User: The target is a rhamnose-binding lectin-like protein from Ostrea edulis, or possibly one domain of it: MKFSMMLDICLFATMIYLSAEQGPPRLAIEICENEQATIRCGGERILVESARYGQTRGNRCGTEAYGDCERNVTNIVKGLCNNKATCQIQPVQLFADPCPGTVKYAKVVYVCLFWLF

The starting design is an 85-residue minibinder: LRERASKIKLPKKERVKREVRRDPDFRLFSPEDREEILMLLGLYVFNGGEENVEVFIRQQALYKSFSPRQRRQFWAVMRFGERLR

In silico complex, binder last:
């Protein structure tokens, strides 16, 4: 069995075992403000669970944060990505700046669901 | 989950969606909430109402934001859709 096939089988088996009480596995992506990234679910559809934009981990993507610097952007990302197979995110273009002068990042938590509607 | 969902014909899927959109319990939710509820309905109805699906649904921020009355209305919608399957 090739490594990629083993990964697919192991991920499927692991997801079933780990999700017996928790549902589909959660995925996460972190995107520095000056980057872009694409959420891809392959043949499945994106359901965004949460998204935040700011600097909450001290030195993520660059400099330390000054105090609290965080914005809940969940509904914006849901509007852009929900029920899509892929979704491109460019934080600086999408989100208002909660704290100018601090390097920020977006964190998006999502699941991939097989969707029939 | 995927294998079961792929066996359901498109006309049945559209019928379930159409009938749920007419349901008074469904129409009490906001337009934004309705769209996410329909995503969850698709998961619930066409993936067999499995216990792990119900656990997943209860973990969603949308569901957690519901009052107890809204949660009862939500599950009434889900089970109505399931009966139409």

Where do they meet?

Expert: The site spans a target sheet carrying L47, E49, V111 and L113, the nearby P24, R26, K78, N82 and N83, and a hydrophobic tail from F114 to F117. The binder approaches mainly with helices 1, 3 and 4. Every structure and binding effect here is computed, not measured.

User: Binder E36 touches target L47 and forms a salt bridge with K78, while binder F56 covers G23, P24, R26, L47, V111 and L113. Does E36Q/F56E weaken or strengthen the association?

Expert: It weakens it greatly in the prediction, leaving no reliable pose. Losing a salt bridge and putting a charge on a mostly nonpolar patch could both hurt.

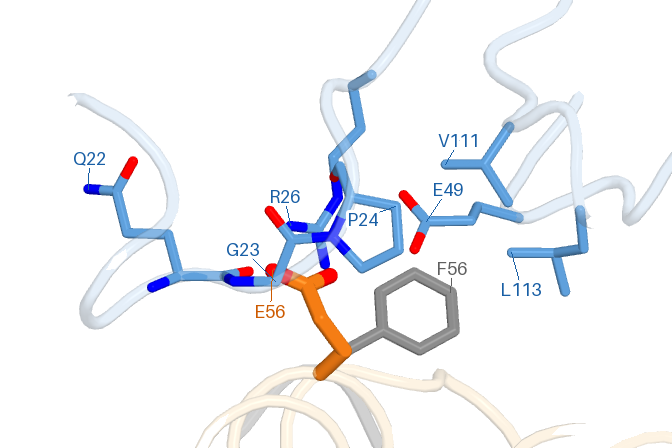
F56E overlaid on the earlier pose near target P24, R26, V111 and L113, with the old side chain gray, the new one orange and target residues blue. Throughout, dashed lines are the polar contacts of just the one model drawn; the text follows the consensus of the predictions, so the two can differ.

User: L43, in binder helix 3, rests on target L113. Is L43Y tolerated without loss of affinity?

Expert: Yes, and predicted affinity improves greatly, making this the current lead. Tyrosine keeps L113 and adds target P24, probably because its larger ring spans both.

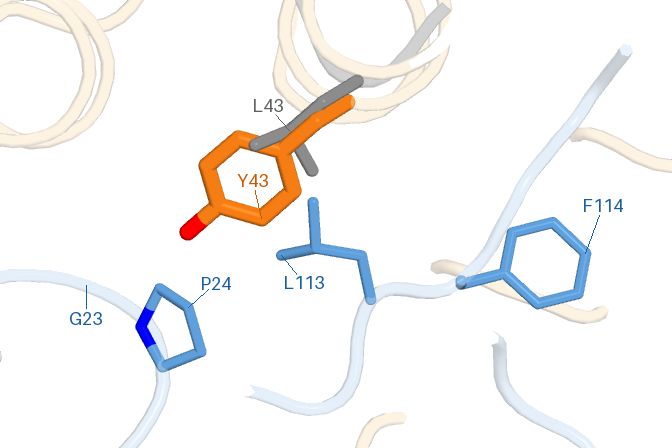
L43Y beside target G23, P24, L113 and F114.

User: Binder L40 grazes target L47, and Y43 contacts P24 and L113. Would L40M/Y43L tighten or loosen the grip?

Expert: Loosen it sharply, in the model. M40 finds no steady partner, L43 loses P24, and binder F46 moves from target F114 to F117. Undoing the tyrosine may be explanation enough.

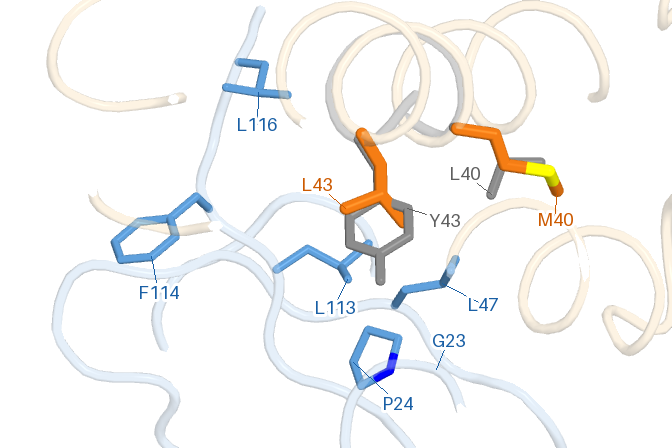
Y43L and L40M near target P24, L47, L113 and F114.

User: In helix 3, M39 lies against target L47, N82 and N83, and F46 against F114. Does M39A/F46V weaken or strengthen binding?

Expert: Predicted binding is far weaker, with no dependable pose. Both side chains shrink, probably removing packing at two places.

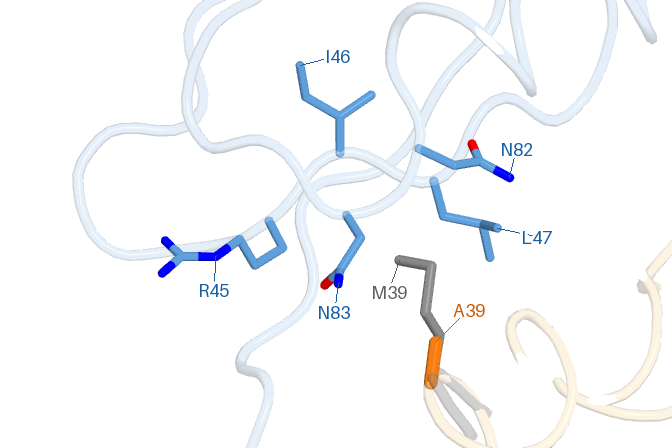
M39A overlaid on the earlier pose near target L47, N82 and N83.

User: Take that same M39 with binder V45, which has no steady target contact. Is M39F/V45I tolerated?

Expert: No, much predicted affinity is lost. F39 reaches target R45, I46, L47, N83, L113 and W115 but leaves N82, I45 brushes F117, and binder A5 loses F114. The rigid ring may fit poorly despite touching more, though V45I could also be responsible.

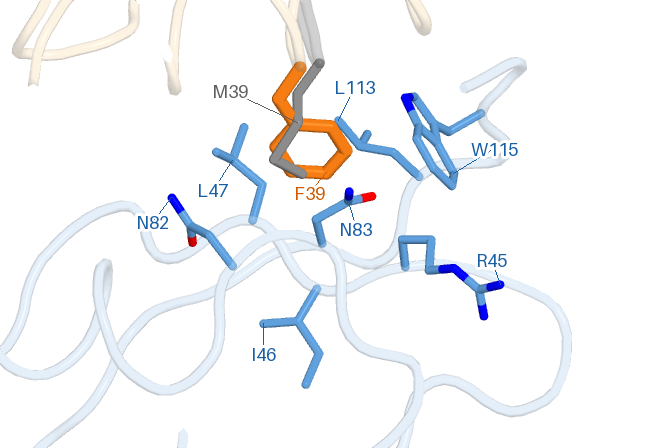
M39F among target R45, I46, L47, N82, N83, L113 and W115.

User: V16 and K17, in binder helix 1, both press on target F117. Would V16S/K17Q tighten or loosen the grip?

Expert: The prediction has it much looser, without a credible pose. Valine and the carbon chain of lysine offer the ring a nonpolar surface, which these replacements probably supply less well.

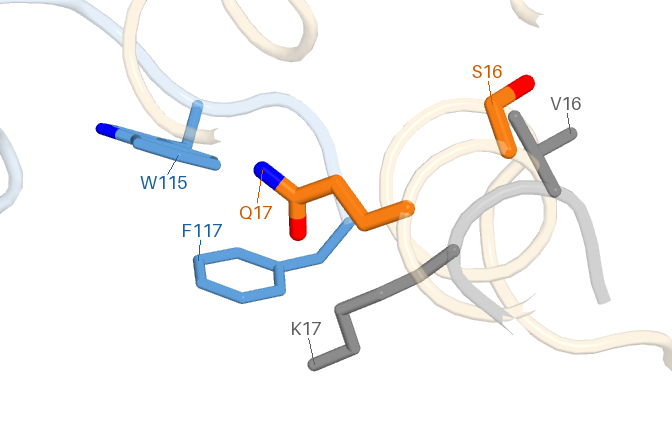
V16S and K17Q near target W115 and F117.

User: Binder L38 only skims target W115 and F117, and V45 has no regular partner. Does L38A/V45I weaken or strengthen the association?

Expert: It weakens it, as modelled. The pose shifts, A38 skims only F117, and I45 grazes L116. Binder A5 loses F114, as in the other V45I candidate, but neither mutation is isolated.

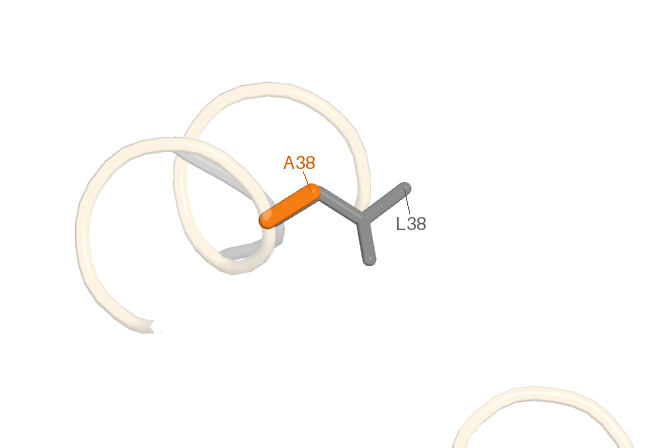
L38A, with no target residue close enough to be drawn.

User: Neither E14 in binder helix 1 nor A61 in helix 5 touches the target consistently. Is E14R/A61S tolerated?

Expert: Yes, and computed affinity improves, so this becomes the current lead. S61 hydrogen-bonds to target K78 and the backbone of E49, while R14 makes no steady contact. The new hydroxyl is the likelier cause, although the charge reversal may contribute.

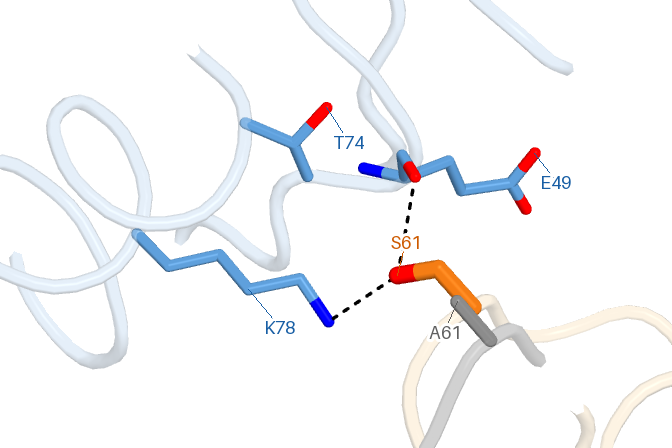
A61S beside target E49, T74 and K78.

User: Binder K13 lies on target W115 and F117, and E35 has no stable contact. Would K13R/E35L tighten or loosen the grip?

Expert: Tighten it, by prediction, and both mutations join the current lead. R13 packs against target L116, and L35 against N83. Binder L38 and M39 gain W115, and M39 also gains R45, though F56 loses L47. Better packing around the tail may explain the gain, which could come from either mutation.

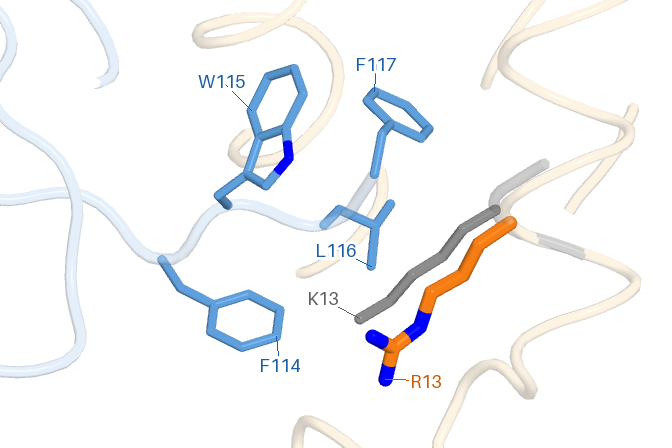
K13R beside target F114, W115, L116 and F117.

User: Binder R13 now meets L116, and M39 sits among target R45, L47, N82, N83 and W115. Does R13F/M39Q weaken or strengthen binding?

Expert: It weakens modelled binding severely, and no trustworthy pose emerges. Glutamine's amide may be too polar against L47 and W115, and phenylalanine lacks arginine's charge and flexibility.

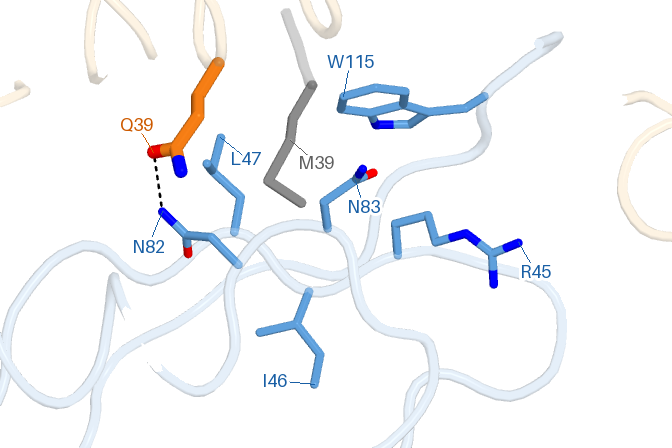
M39Q near target R45, L47, N82, N83 and W115.

User: L62, in binder helix 5, makes only glancing contact with target K78. Is L62V tolerated?

Expert: Yes, with predicted affinity about unchanged, and the current lead stays. Valine grazes K78 too, while binder M39 loses N82. This edge position seems to accept a smaller nonpolar residue.

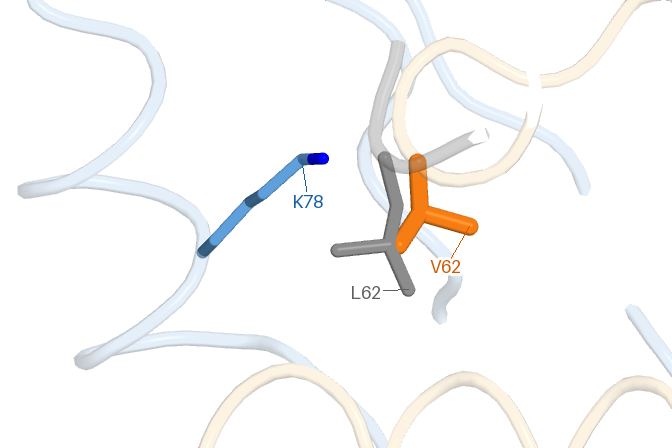
L62V beside target K78.

User: Binder R4 has no lasting target contact, while E36 touches L47 and pairs with K78. Would R4F/E36D tighten or loosen the grip?

Expert: It is expected to loosen it. F4 finds no partner, and D36 keeps both contacts and adds a hydrogen bond to N82. Binder L40 gains L47, but Q59 loses its bond to target R26. The shorter acid may pull the binder out of position, though the contacts give no clear explanation.

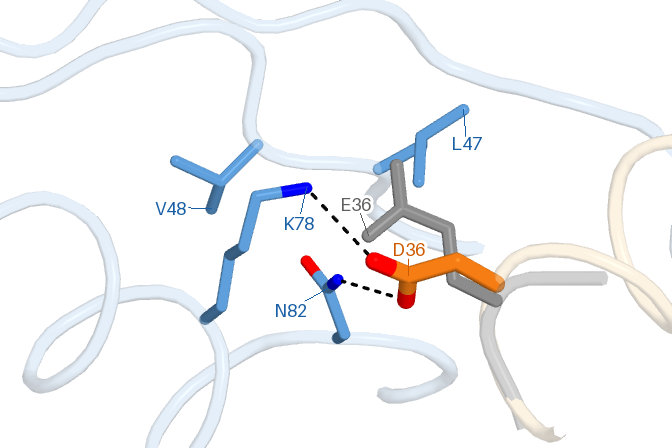
E36D near target L47, V48, K78 and N82.

User: With E36 on L47 and K78, and binder F46 on target F114, does E36I/F46N weaken or strengthen the association?

Expert: It weakens the predicted association. I36 loses the salt bridge and only brushes L47 and N82, while N46 still touches F114. Binder M39 loses N82, and S61 its bond to the E49 backbone. The missing charge is a plausible cause, as is the missing ring.

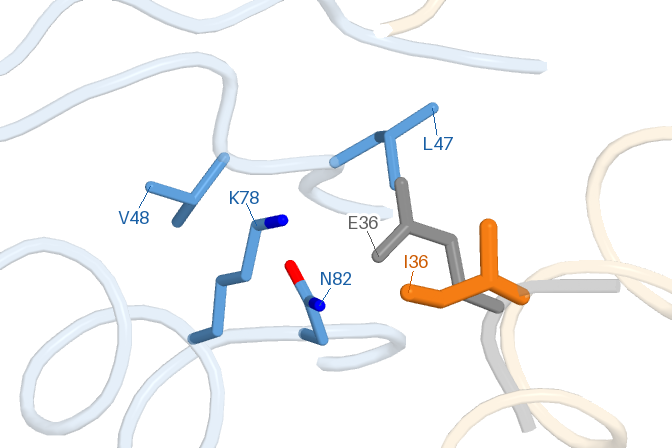
E36I near target L47, V48, K78 and N82.

User: Binder M39 reaches from target R45 and L47 to N82, N83 and W115, and S61 bonds to E49 and K78. Is M39L/S61E tolerated?

Expert: No, predicted affinity falls. L39 gives up R45 and N82, E61 loses both hydrogen bonds and merely grazes E49, and binder F56 trades L113 for R26. Leucine may lack methionine's reach, and glutamate may be repelled by E49.

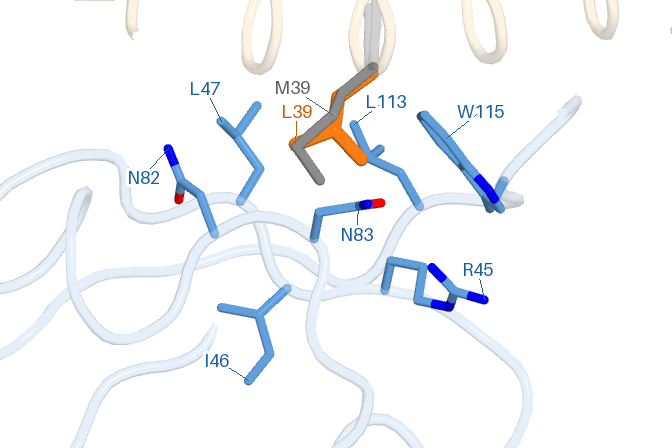
M39L among target R45, L47, N82, N83 and W115.

User: Binder L41 packs against target F117, and L62 skims K78. Would L41M/L62D tighten or loosen the grip?

Expert: Loosen it greatly, in the calculation, with no convincing pose. Methionine may cradle F117 less well, or aspartate may unsettle helix 5, but the two cannot be separated.

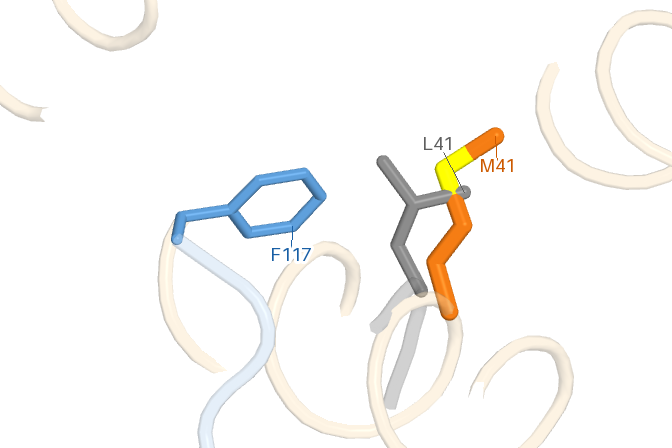
L41M overlaid on the earlier pose beside target F117.

User: Binder R13 contacts target L116, and Q60, in a loop, hydrogen-bonds to E49. Does R13K/Q60V weaken or strengthen binding?

Expert: Binding is predicted to weaken greatly, and the pose becomes uncertain. Earlier leads dock with lysine at 13, so suspicion falls more on valine, whose side chain cannot hydrogen-bond to E49.

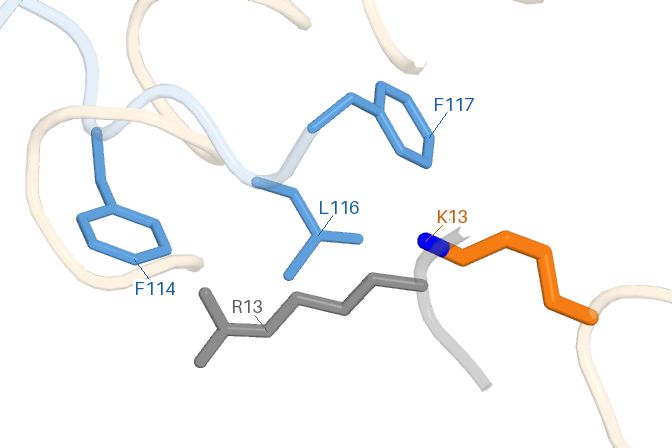
R13K overlaid on the earlier pose near target F114, L116 and F117.

User: Binder L41 rests on target F117, and V45 now rests on L116. Is L41E/V45A tolerated?

Expert: No, computed affinity drops steeply. Neither new residue holds a target contact. Binder R13 loses L116, V16 loses F117 and M39 loses R45, although L35 gains N82, L38 gains F117 and F56 gains R26. A charge and a smaller side chain probably spoil the nonpolar pocket for the tail.

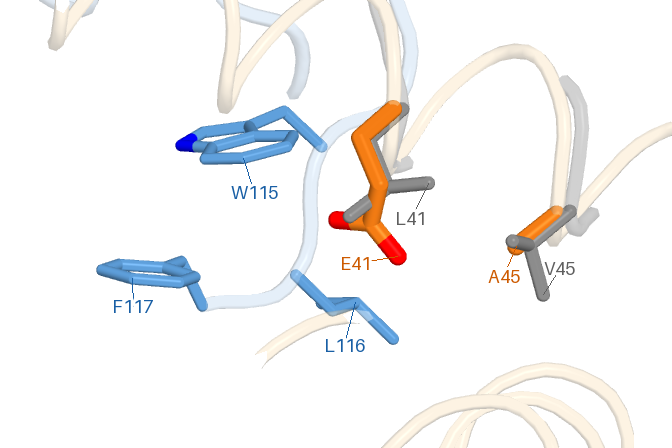
L41E and V45A near target W115, L116 and F117.

User: Binder Y43 spans target P24 and L113, and Q59 in helix 4 hydrogen-bonds to R26. Would Y43L/Q59M tighten or loosen the grip?

Expert: The modelled grip is far looser, with no reliable pose. This fits the other comparisons favoring tyrosine at 43, and methionine probably adds to the cost by giving up the bond to R26.

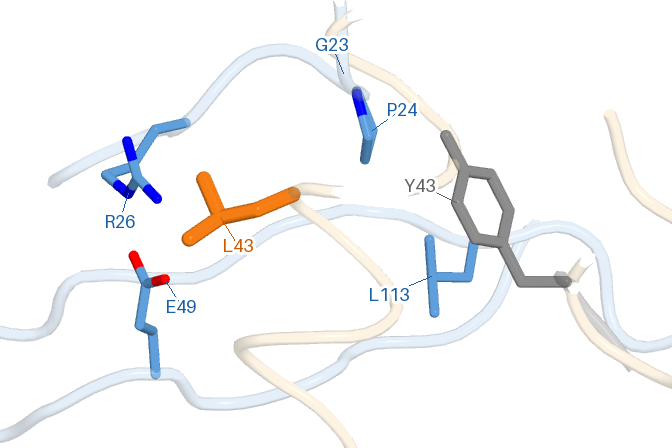
Y43L overlaid on the earlier pose near target P24, R26 and L113.

User: Binder L38 lies against target W115, and Q59 bonds to R26. Does L38N/Q59H weaken or strengthen the association?

Expert: It weakens it in the prediction. N38 leaves W115 and only grazes F117, and H59 just brushes R26. Binder M39 also loses W115, while F56 regains L47. Poorer cover for the tryptophan and the lost hydrogen bond may both matter.

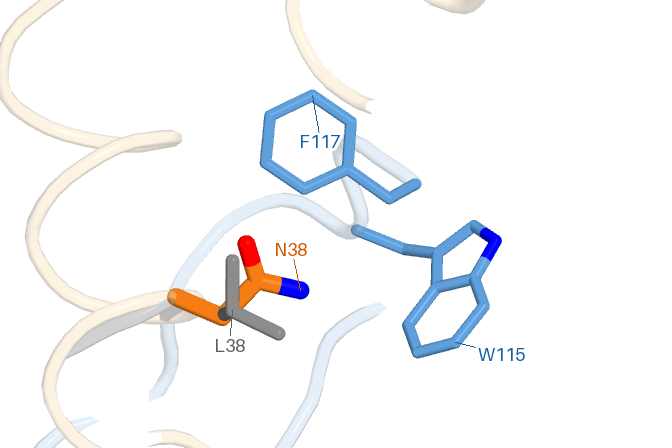
L38N near target W115 and F117.

User: Which design comes out best overall?

Expert: The one carrying K13R/E14R/E35L/L43Y/A61S, which is predicted to bind far better than the start, with a confidently modelled interface: LRERASKIKLPKRRRVKREVRRDPDFRLFSPEDRLEILMLLGYYVFNGGEENVEVFIRQQSLYKSFSPRQRRQFWAVMRFGERLR

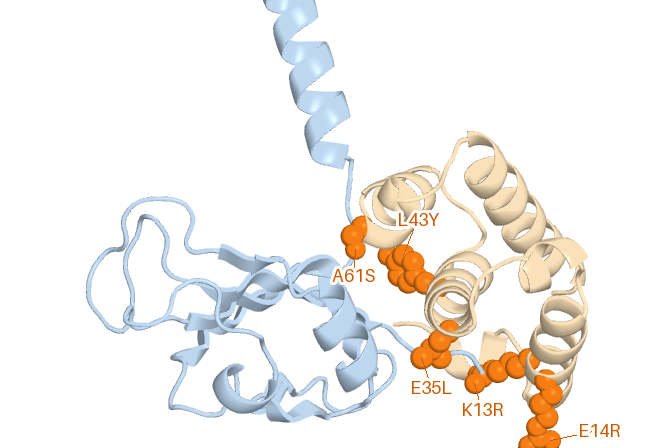
The final complex, with the target pale blue, the binder pale orange and side chains that differ from the start as orange spheres.

User: What does this target want from a binder?

Expert: The predictions favor broad nonpolar packing edged with polar contacts. The clearest preference is tyrosine over leucine at binder position 43, spanning target P24 and L113, with aromatic F56 on the same patch. Most other preferences come from paired mutations and are less certain.

Flexible M39 suits the surface between target L47, N83 and W115, with L35 alongside on N83. The target's tail is best enclosed by binder V16, L38, L41, V45 and F46, together with the long side chains of R13 and K17. At the rim, the predictions favor the acid E36 against target K78, the amides Q59 and Q60 against R26 and E49, and a small hydroxyl at 61 linking K78 and the E49 backbone. Position 62 accepts leucine or valine.

They argue against putting charged or polar groups in place of the nonpolar contacts, shrinking the side chains around the tail, or removing the rim's salt bridge and hydrogen bonds. Extra contacts alone do not ensure better predicted binding, as the candidates with F39 and D36 show.